The target is a type-4 uracil-DNA glycosylase from Blastocatellia, a member of an enzyme family that removes uracil from DNA. The site spans helices and loops, mixing many arginines and lysines with hydrophobic side chains and a few glutamates.

Target sequence: MRDIGVGNLPSPSTSSSSDRTIQSTTTSPISKAPSGPPNKSEPPRPSANQNALFSAISDAAGQADISLEAIRTDIGDCTRCKLSECRTNIVFGEGNPNAELMFVGEGPGADEDRTGRPFVGRAGQLLDRMIEAMKLKREDVYIANVVKCRPPGNRTPERDETATCEPFLFRQIALIKPSVIVTLGLPAFQCLLKTNESMSRSRGVWREWNGIKVMPTFHPAYLLRSPDKKRETWEDLMKVMEALNISV

Starting minibinder, 65 residues: MPIRWTKEARARAKTPEAFVAYILYGRDEDETKEEEEEDLIEAAKYADNEEDRRRILRELRELRQ

Modelled complex:
Amino acid sequence: MRDIGVGNLPSPSTSSSSDRTIQSTTTSPISKAPSGPPNKSEPPRPSANQNALFSAISDAAGQADISLEAIRTDIGDCTRCKLSECRTNIVFGEGNPNAELMFVGEGPGADEDRTGRPFVGRAGQLLDRMIEAMKLKREDVYIANVVKCRPPGNRTPERDETATCEPFLFRQIALIKPSVIVTLGLPAFQCLLKTNESMSRSRGVWREWNGIKVMPTFHPAYLLRSPDKKRETWEDLMKVMEALNISV
Amino acid sequence: MPIRWTKEARARAKTPEAFVAYILYGRDEDETKEEEEEDLIEAAKYADNEEDRRRILRELRELRQ
Repeated sequence: MRDIGVGNLPSPSTSSSSDRTIQSTTTSPISKAPSGPPNKSEPPRPSANQNALFSAISDAAGQADISLEAIRTDIGDCTRCKLSECRTNIVFGEGNPNAELMFVGEGPGADEDRTGRPFVGRAGQLLDRMIEAMKLKREDVYIANVVKCRPPGNRTPERDETATCEPFLFRQIALIKPSVIVTLGLPAFQCLLKTNESMSRSRGVWREWNGIKVMPTFHPAYLLRSPDKKRETWEDLMKVMEALNISV
Repeated sequence: MPIRWTKEARARAKTPEAFVAYILYGRDEDETKEEEEEDLIEAAKYADNEEDRRRILRELRELRQ
């Protein structure tokens, strides 16, 4: 229960005091060619080092990541992990680059891979309905995934695959600076917060990640086949609306 | 593609609360076999408990027969 990488952990180590020493070494590694070494973001104690990495990415993003397009260009026709071998299209993410609300899923499915857009299949259409129920438009939010390439057969991405790809997600978050992130499904939550918590213990409970509030909830694909869980998910989203000052 | 609501379903949503409930609990259009299979694979992957996962995997096996 102590593997969570955000400030709601009683992490004893080294946390914020080492963040300001992330210094000039991150001046533009992310803005360089996509062949750069994204895997260096995976230190052995992820909670403290995640905060340091996020701070370093944010500092570099202030100069090198002027836009989401710059991040997409750095990704390129990516071959950094083996998910590149079977994908059709990279699914970068889309939405408002200044969104207060970001949704983060695990990775693309078949429809997303075909179109290059996140959450456009049937689960994505339910997500669109959820956004509309929150009195928002899809264009008001930002939607992204931990991995940007479809795993073969929609399998769960392996740890080395998420570790290789997640630095791009962190750069997107650092650029967008949302007030709230909703993680859709357990893998996205566990990846972002570096935790092994179950969904039943984490769903609907506010977490923090680098000063950003995080609400984990069920993935829309699960809701399509388990409609009894839609009420719980709506309860979670009402808490998000409250945090964003949207009338329920 | 956005989910298309029938004219009748939209007409039934007469209050903000009913509209929200309809959006969240309304039925989707019929899907192709390929779309249904994809949905079941994804639903099993994200299932919250073993009972749901086993039910969904059973549905997937039946679809593939």

All structures and binding effects described here are computed, and none has been tested in the laboratory. Each variant is made from, and compared with, the parent sequence, meaning the best design so far. Every residue numbered above 100 belongs to the target, and the rest belong to the binder.

## Variant 1: E42L

E42L, in helix 3, is predicted to boost binding. The glutamate hydrogen-bonds to target N154 and rests against it, while leucine keeps only the packing. The hydrogen bond thus seems dispensable, perhaps because it does not repay the cost of stripping water from a charged group. Contacts also shift around helix 2, so the cause may not be purely local. E42L is carried forward.

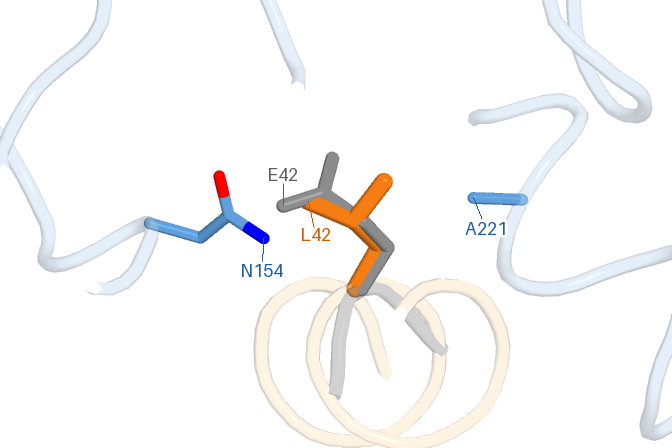
E42L beside target N154 and A221, with the old side chain in gray, the new one in orange and target residues in blue. Only one of the repeated predictions is pictured each time, with dashes for its possible hydrogen bonds; some don't hold up in repeat predictions, and the text doesn't count them.

## Variant 2: D28H

The loop replacement D28H leaves computed binding about the same. Aspartate forms salt bridges with target R122 and R129, whereas histidine lies against R122 and L224. The new packing may offset the lost charge pairing. The parent sequence keeps D28.

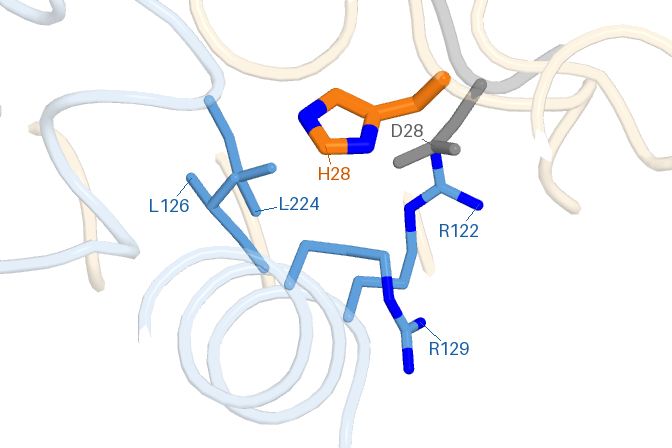
D28H with target R122, L126, R129 and L224.

## Variant 3: F19Y and I23F

With F19Y and I23F, both in helix 2, the modelled interface improves. Y19 still touches target E132 but gives up A133. Where I23 meets target R129 and A133, the larger F23 nestles among L126, R129, M130, L223, K230, T233 and W234, keeping the backbone hydrogen bond to K230.

An aromatic ring plausibly fills this largely hydrophobic pocket better, although the effects of the two replacements cannot be separated. Both join E42L in the parent sequence.

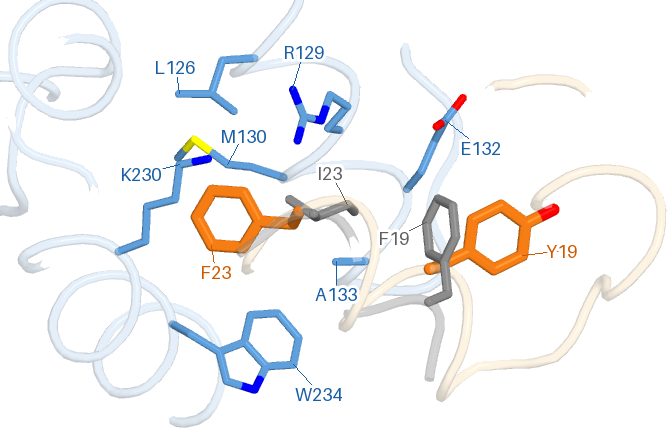
I23F and F19Y among target L126, R129, M130, E132, A133, K230 and W234.

## Variant 4: E36D and E38S

Shortening two helix 3 side chains, through E36D and E38S, is predicted to diminish binding. D36 retains the salt bridge to target R225 and adds one to R122. S38 still hydrogen-bonds to N154, but lacks the glutamate's salt bridge to R150 and its packing and hydrogen bond with A110. Lost reach and charge at position 38 are a likely cause, and neither replacement is kept.

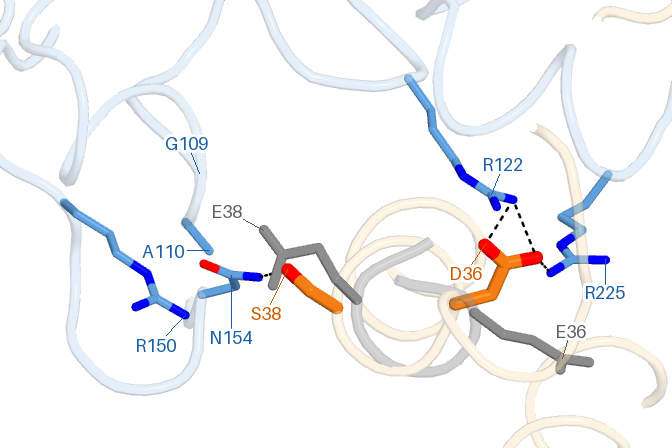
E38S and E36D near target A110, R122, R150, N154 and R225.

## Variant 5: Y22L and E31T

Y22L in helix 2, paired with E31T in the following loop, ranks level with the parent sequence. Tyrosine lies against target R129 and makes a backbone hydrogen bond to it, while leucine only grazes it. T31 stays against R122 but loses the salt bridges to R122 and R225. The contacts do not explain why these losses cost so little. The pair is set aside.

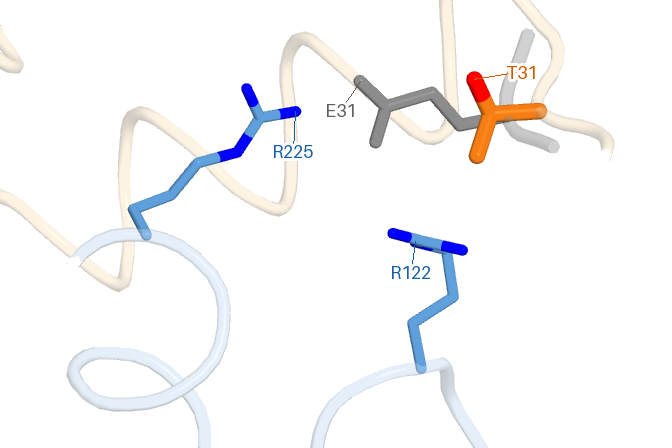
E31T with target R122 and R225.

## Variant 6: L40I and A47Q

Combining L40I in helix 3 with A47Q in the next loop gives a variant that underperforms in silico. Each position keeps its target partner, R225 and Y222 respectively. However, binder D48 loses its contacts with F218 and Y222, suggesting that the changes disturb this loop. L40 and A47 stay.

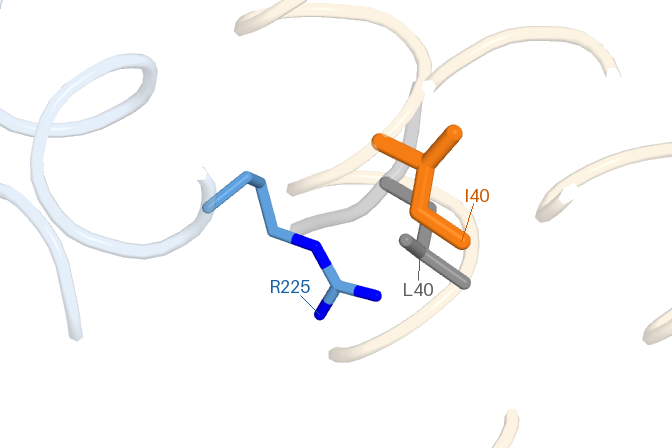
L40I beside target R225.

## Variant 7: F23E

Computed binding goes down with F23E in helix 2. Unlike the ring, glutamate finds no stable contact with the target, and binder R10, P16 and Y19 lose contacts too. Burying a carboxylate among target L126, M130 and W234 is probably too costly, even with basic residues nearby. F23 is retained.

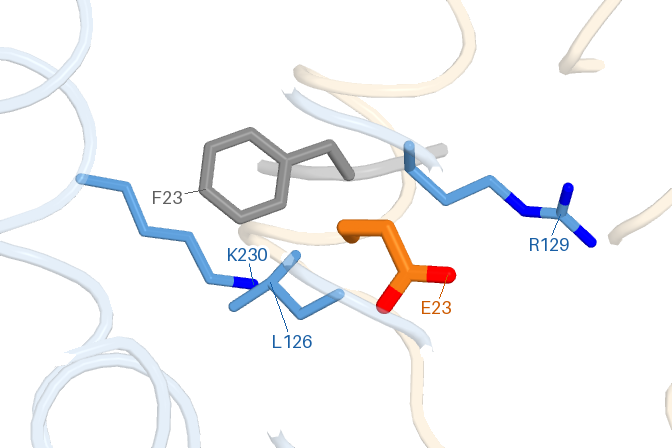
F23E near target L126, R129 and K230, with the old binder laid onto the new pose.

## Variant 8: F23R

F23R, a positive charge at the same position, ranks lower than the parent sequence. Arginine leaves the pocket for target E132 and A133, forming a salt bridge with E132, while binder L24 picks up M130 and W234. Binder R10 loses its own bridge to E132. The pocket appears to prefer a nonpolar ring to either charge, and F23 stays.

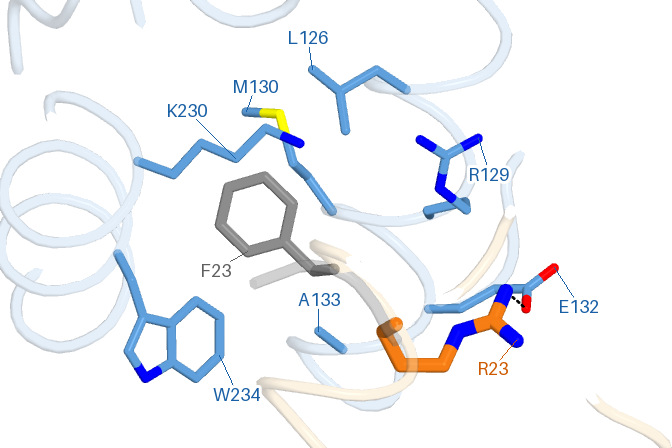
F23R with target L126, R129, M130, E132, A133, K230 and W234.

## Variant 9: Y25F

Removing a hydroxyl from helix 2 with Y25F has little predicted effect on binding. Tyrosine hydrogen-bonds to target R231, which phenylalanine merely brushes. That bond may be worth little because water can substitute for it. The parent sequence is unchanged.

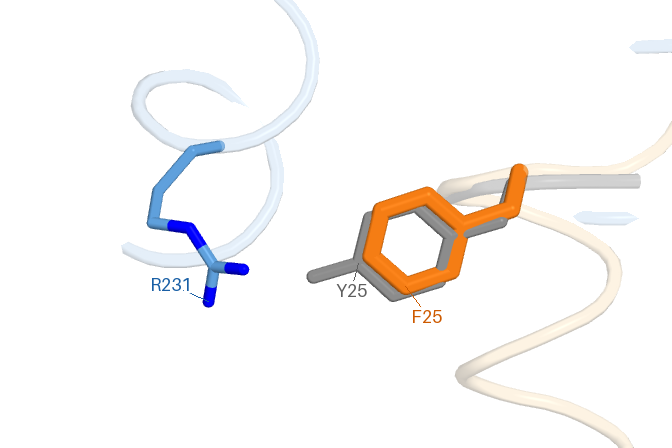
Y25F beside target R231.

## Variant 10: E29D

E29D, in the loop after helix 2, performs much like the parent sequence in silico. Both residues hydrogen-bond to target R122 through their backbone, which probably explains why side-chain length matters little. E29 remains.

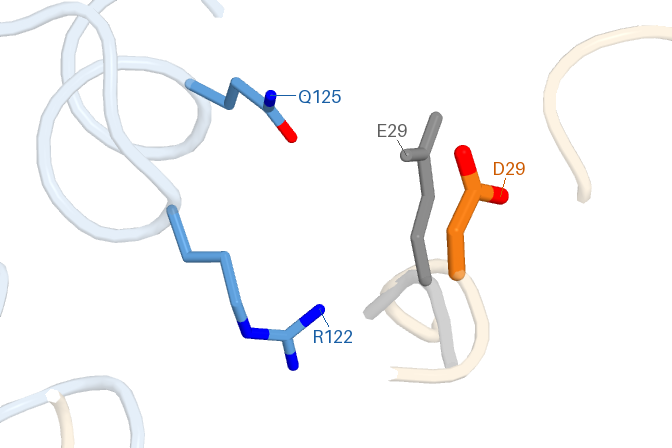
E29D near target R122 and Q125.

## Variant 11: P16W and A43I

With P16W in helix 2 and A43I in helix 3, the modelled interface deteriorates. Tryptophan keeps proline's contact with target K135, reaches W234 and V248, and hydrogen-bonds to the A133 backbone. Isoleucine adds Y222 and L224 to alanine's contact with R225.

Meanwhile, binder L40 leaves R225, and D48 loses its hydrogen bond to Y222 and salt bridge to K229. The added bulk may displace more useful interactions, and the pair is dropped.

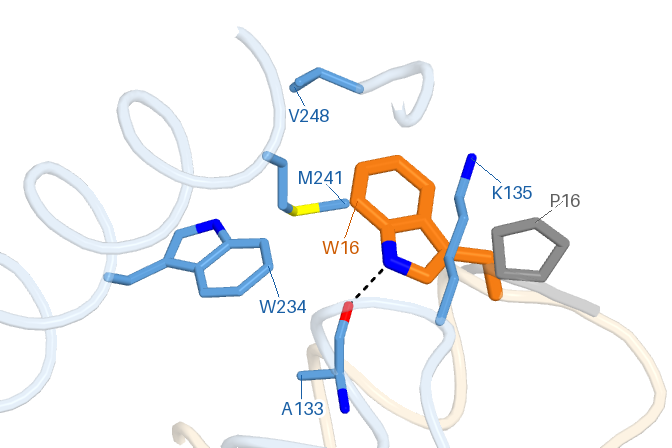
P16W among target A133, K135, W234, M241 and V248.

## Variant 12: E38A and A43M

Together, the helix 3 replacements E38A and A43M are predicted to diminish binding. Methionine extends beyond target R225 to Y222 and L224, but A38 gives up the glutamate's links to A110, R150 and N154. As in variant 4, this points to a role for E38 without isolating it. Neither replacement is adopted.

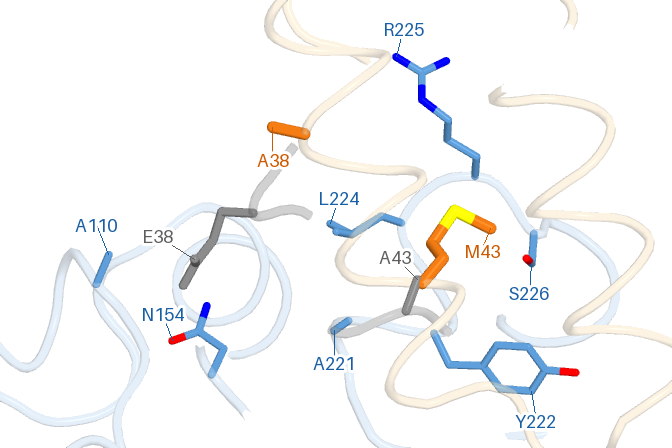
A43M and E38A with target A110, N154, Y222, L224 and R225.

## Variant 13: P16L and A47E

When P16L in helix 2 accompanies A47E in the loop after helix 3, computed binding goes down sharply. Both keep their target partners, K135 and Y222, while leucine adds V248 and glutamate adds a hydrogen bond to Y222. Farther away, binder E31 and E36 lose their salt bridges to R225, and E38 loses its bridge to R150. The local gains may come at the price of shifting the acidic stretch. The parent sequence stands.

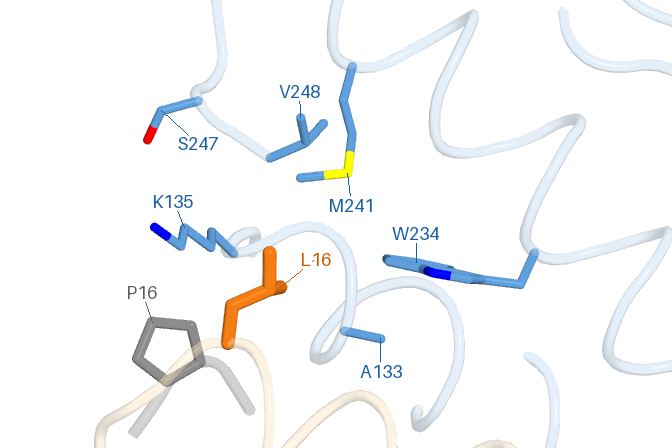
P16L near target A133, K135, W234 and V248.

## Variant 14: D30L

The loop replacement D30L leaves the ranking essentially unchanged. Aspartate only skims target R122, and leucine has no lasting partner, so this position seems to contribute little. D30 is kept.

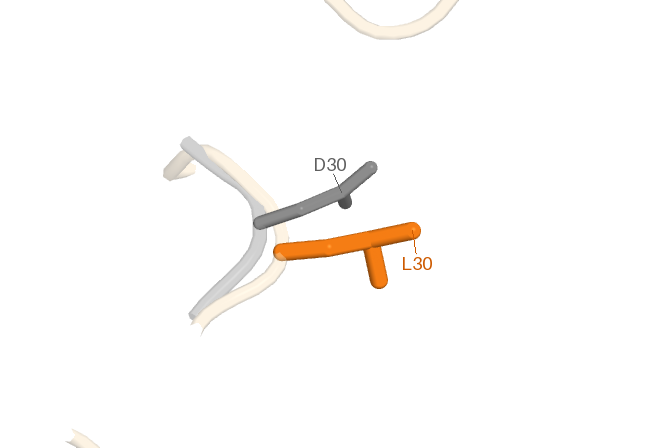
D30L, with no target residue close enough to be drawn.

## Variant 15: E36Q and A43M

The helix 3 pair E36Q and A43M underperforms in silico. Neutral glutamine touches target R225 but cannot form glutamate's salt bridge. Methionine again adds Y222 and L224, while binder E38 loses its hydrogen bond to A110. Lost charge, added bulk or both could be responsible, and the pair is discarded.

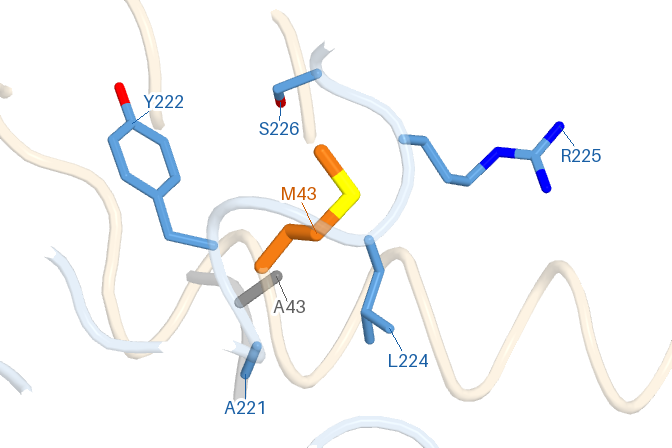
A43M among target A221, Y222, L224, R225 and S226.

## Variant 16: D28Y

With the loop replacement D28Y, computed binding holds roughly steady. Tyrosine exchanges the salt bridge to target R129 for packing against R129 and L224 and a hydrogen bond to K230. As with histidine, the trade appears even, and D28 stays.

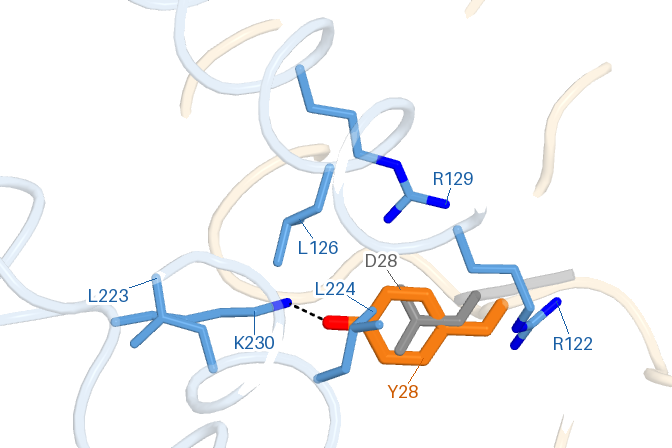
D28Y with target R122, L126, R129, L223, L224 and K230.

## The final design

The best design is variant 3, which carries F19Y, I23F and E42L and ranks far higher than the starting minibinder in silico.

Final sequence: MPIRWTKEARARAKTPEAYVAYFLYGRDEDETKEEEEEDLILAAKYADNEEDRRRILRELRELRQ

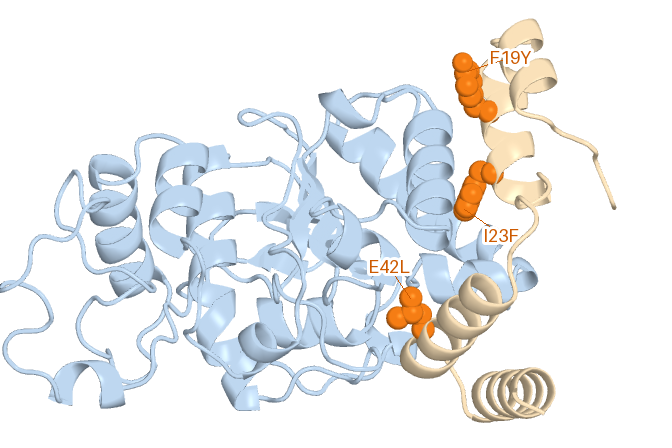
The final complex, with the target in pale blue, the binder in pale orange and side chains that differ from the start as orange spheres.

## What this target wants

The predictions favor a large nonpolar side chain at binder position 23, where phenylalanine occupies the pocket around target L126, M130, L223 and W234. Tyrosine at 19 accompanies it, though its own contribution is unknown. At 42, leucine is preferred to glutamate against target N154.

The models also favor acidic residues along helix 3, notably E38 reaching target R150 and E36 facing R225, although this evidence comes from paired replacements. Binder D39 pairs with R122, K45 and Y46 engage E106, and D48 and D52 hold Y222, but none of these is tested by replacement.

Positions 22, 25 and 28 to 31 tolerate the replacements tried, with no clear predicted gain. The predictions argue against a charge at 23 and, less directly, against shortening E38 or enlarging P16, A43 or A47. The variants that enlarge these small residues gain some contacts but lose others, so new packing is best judged alongside what happens across the whole interface.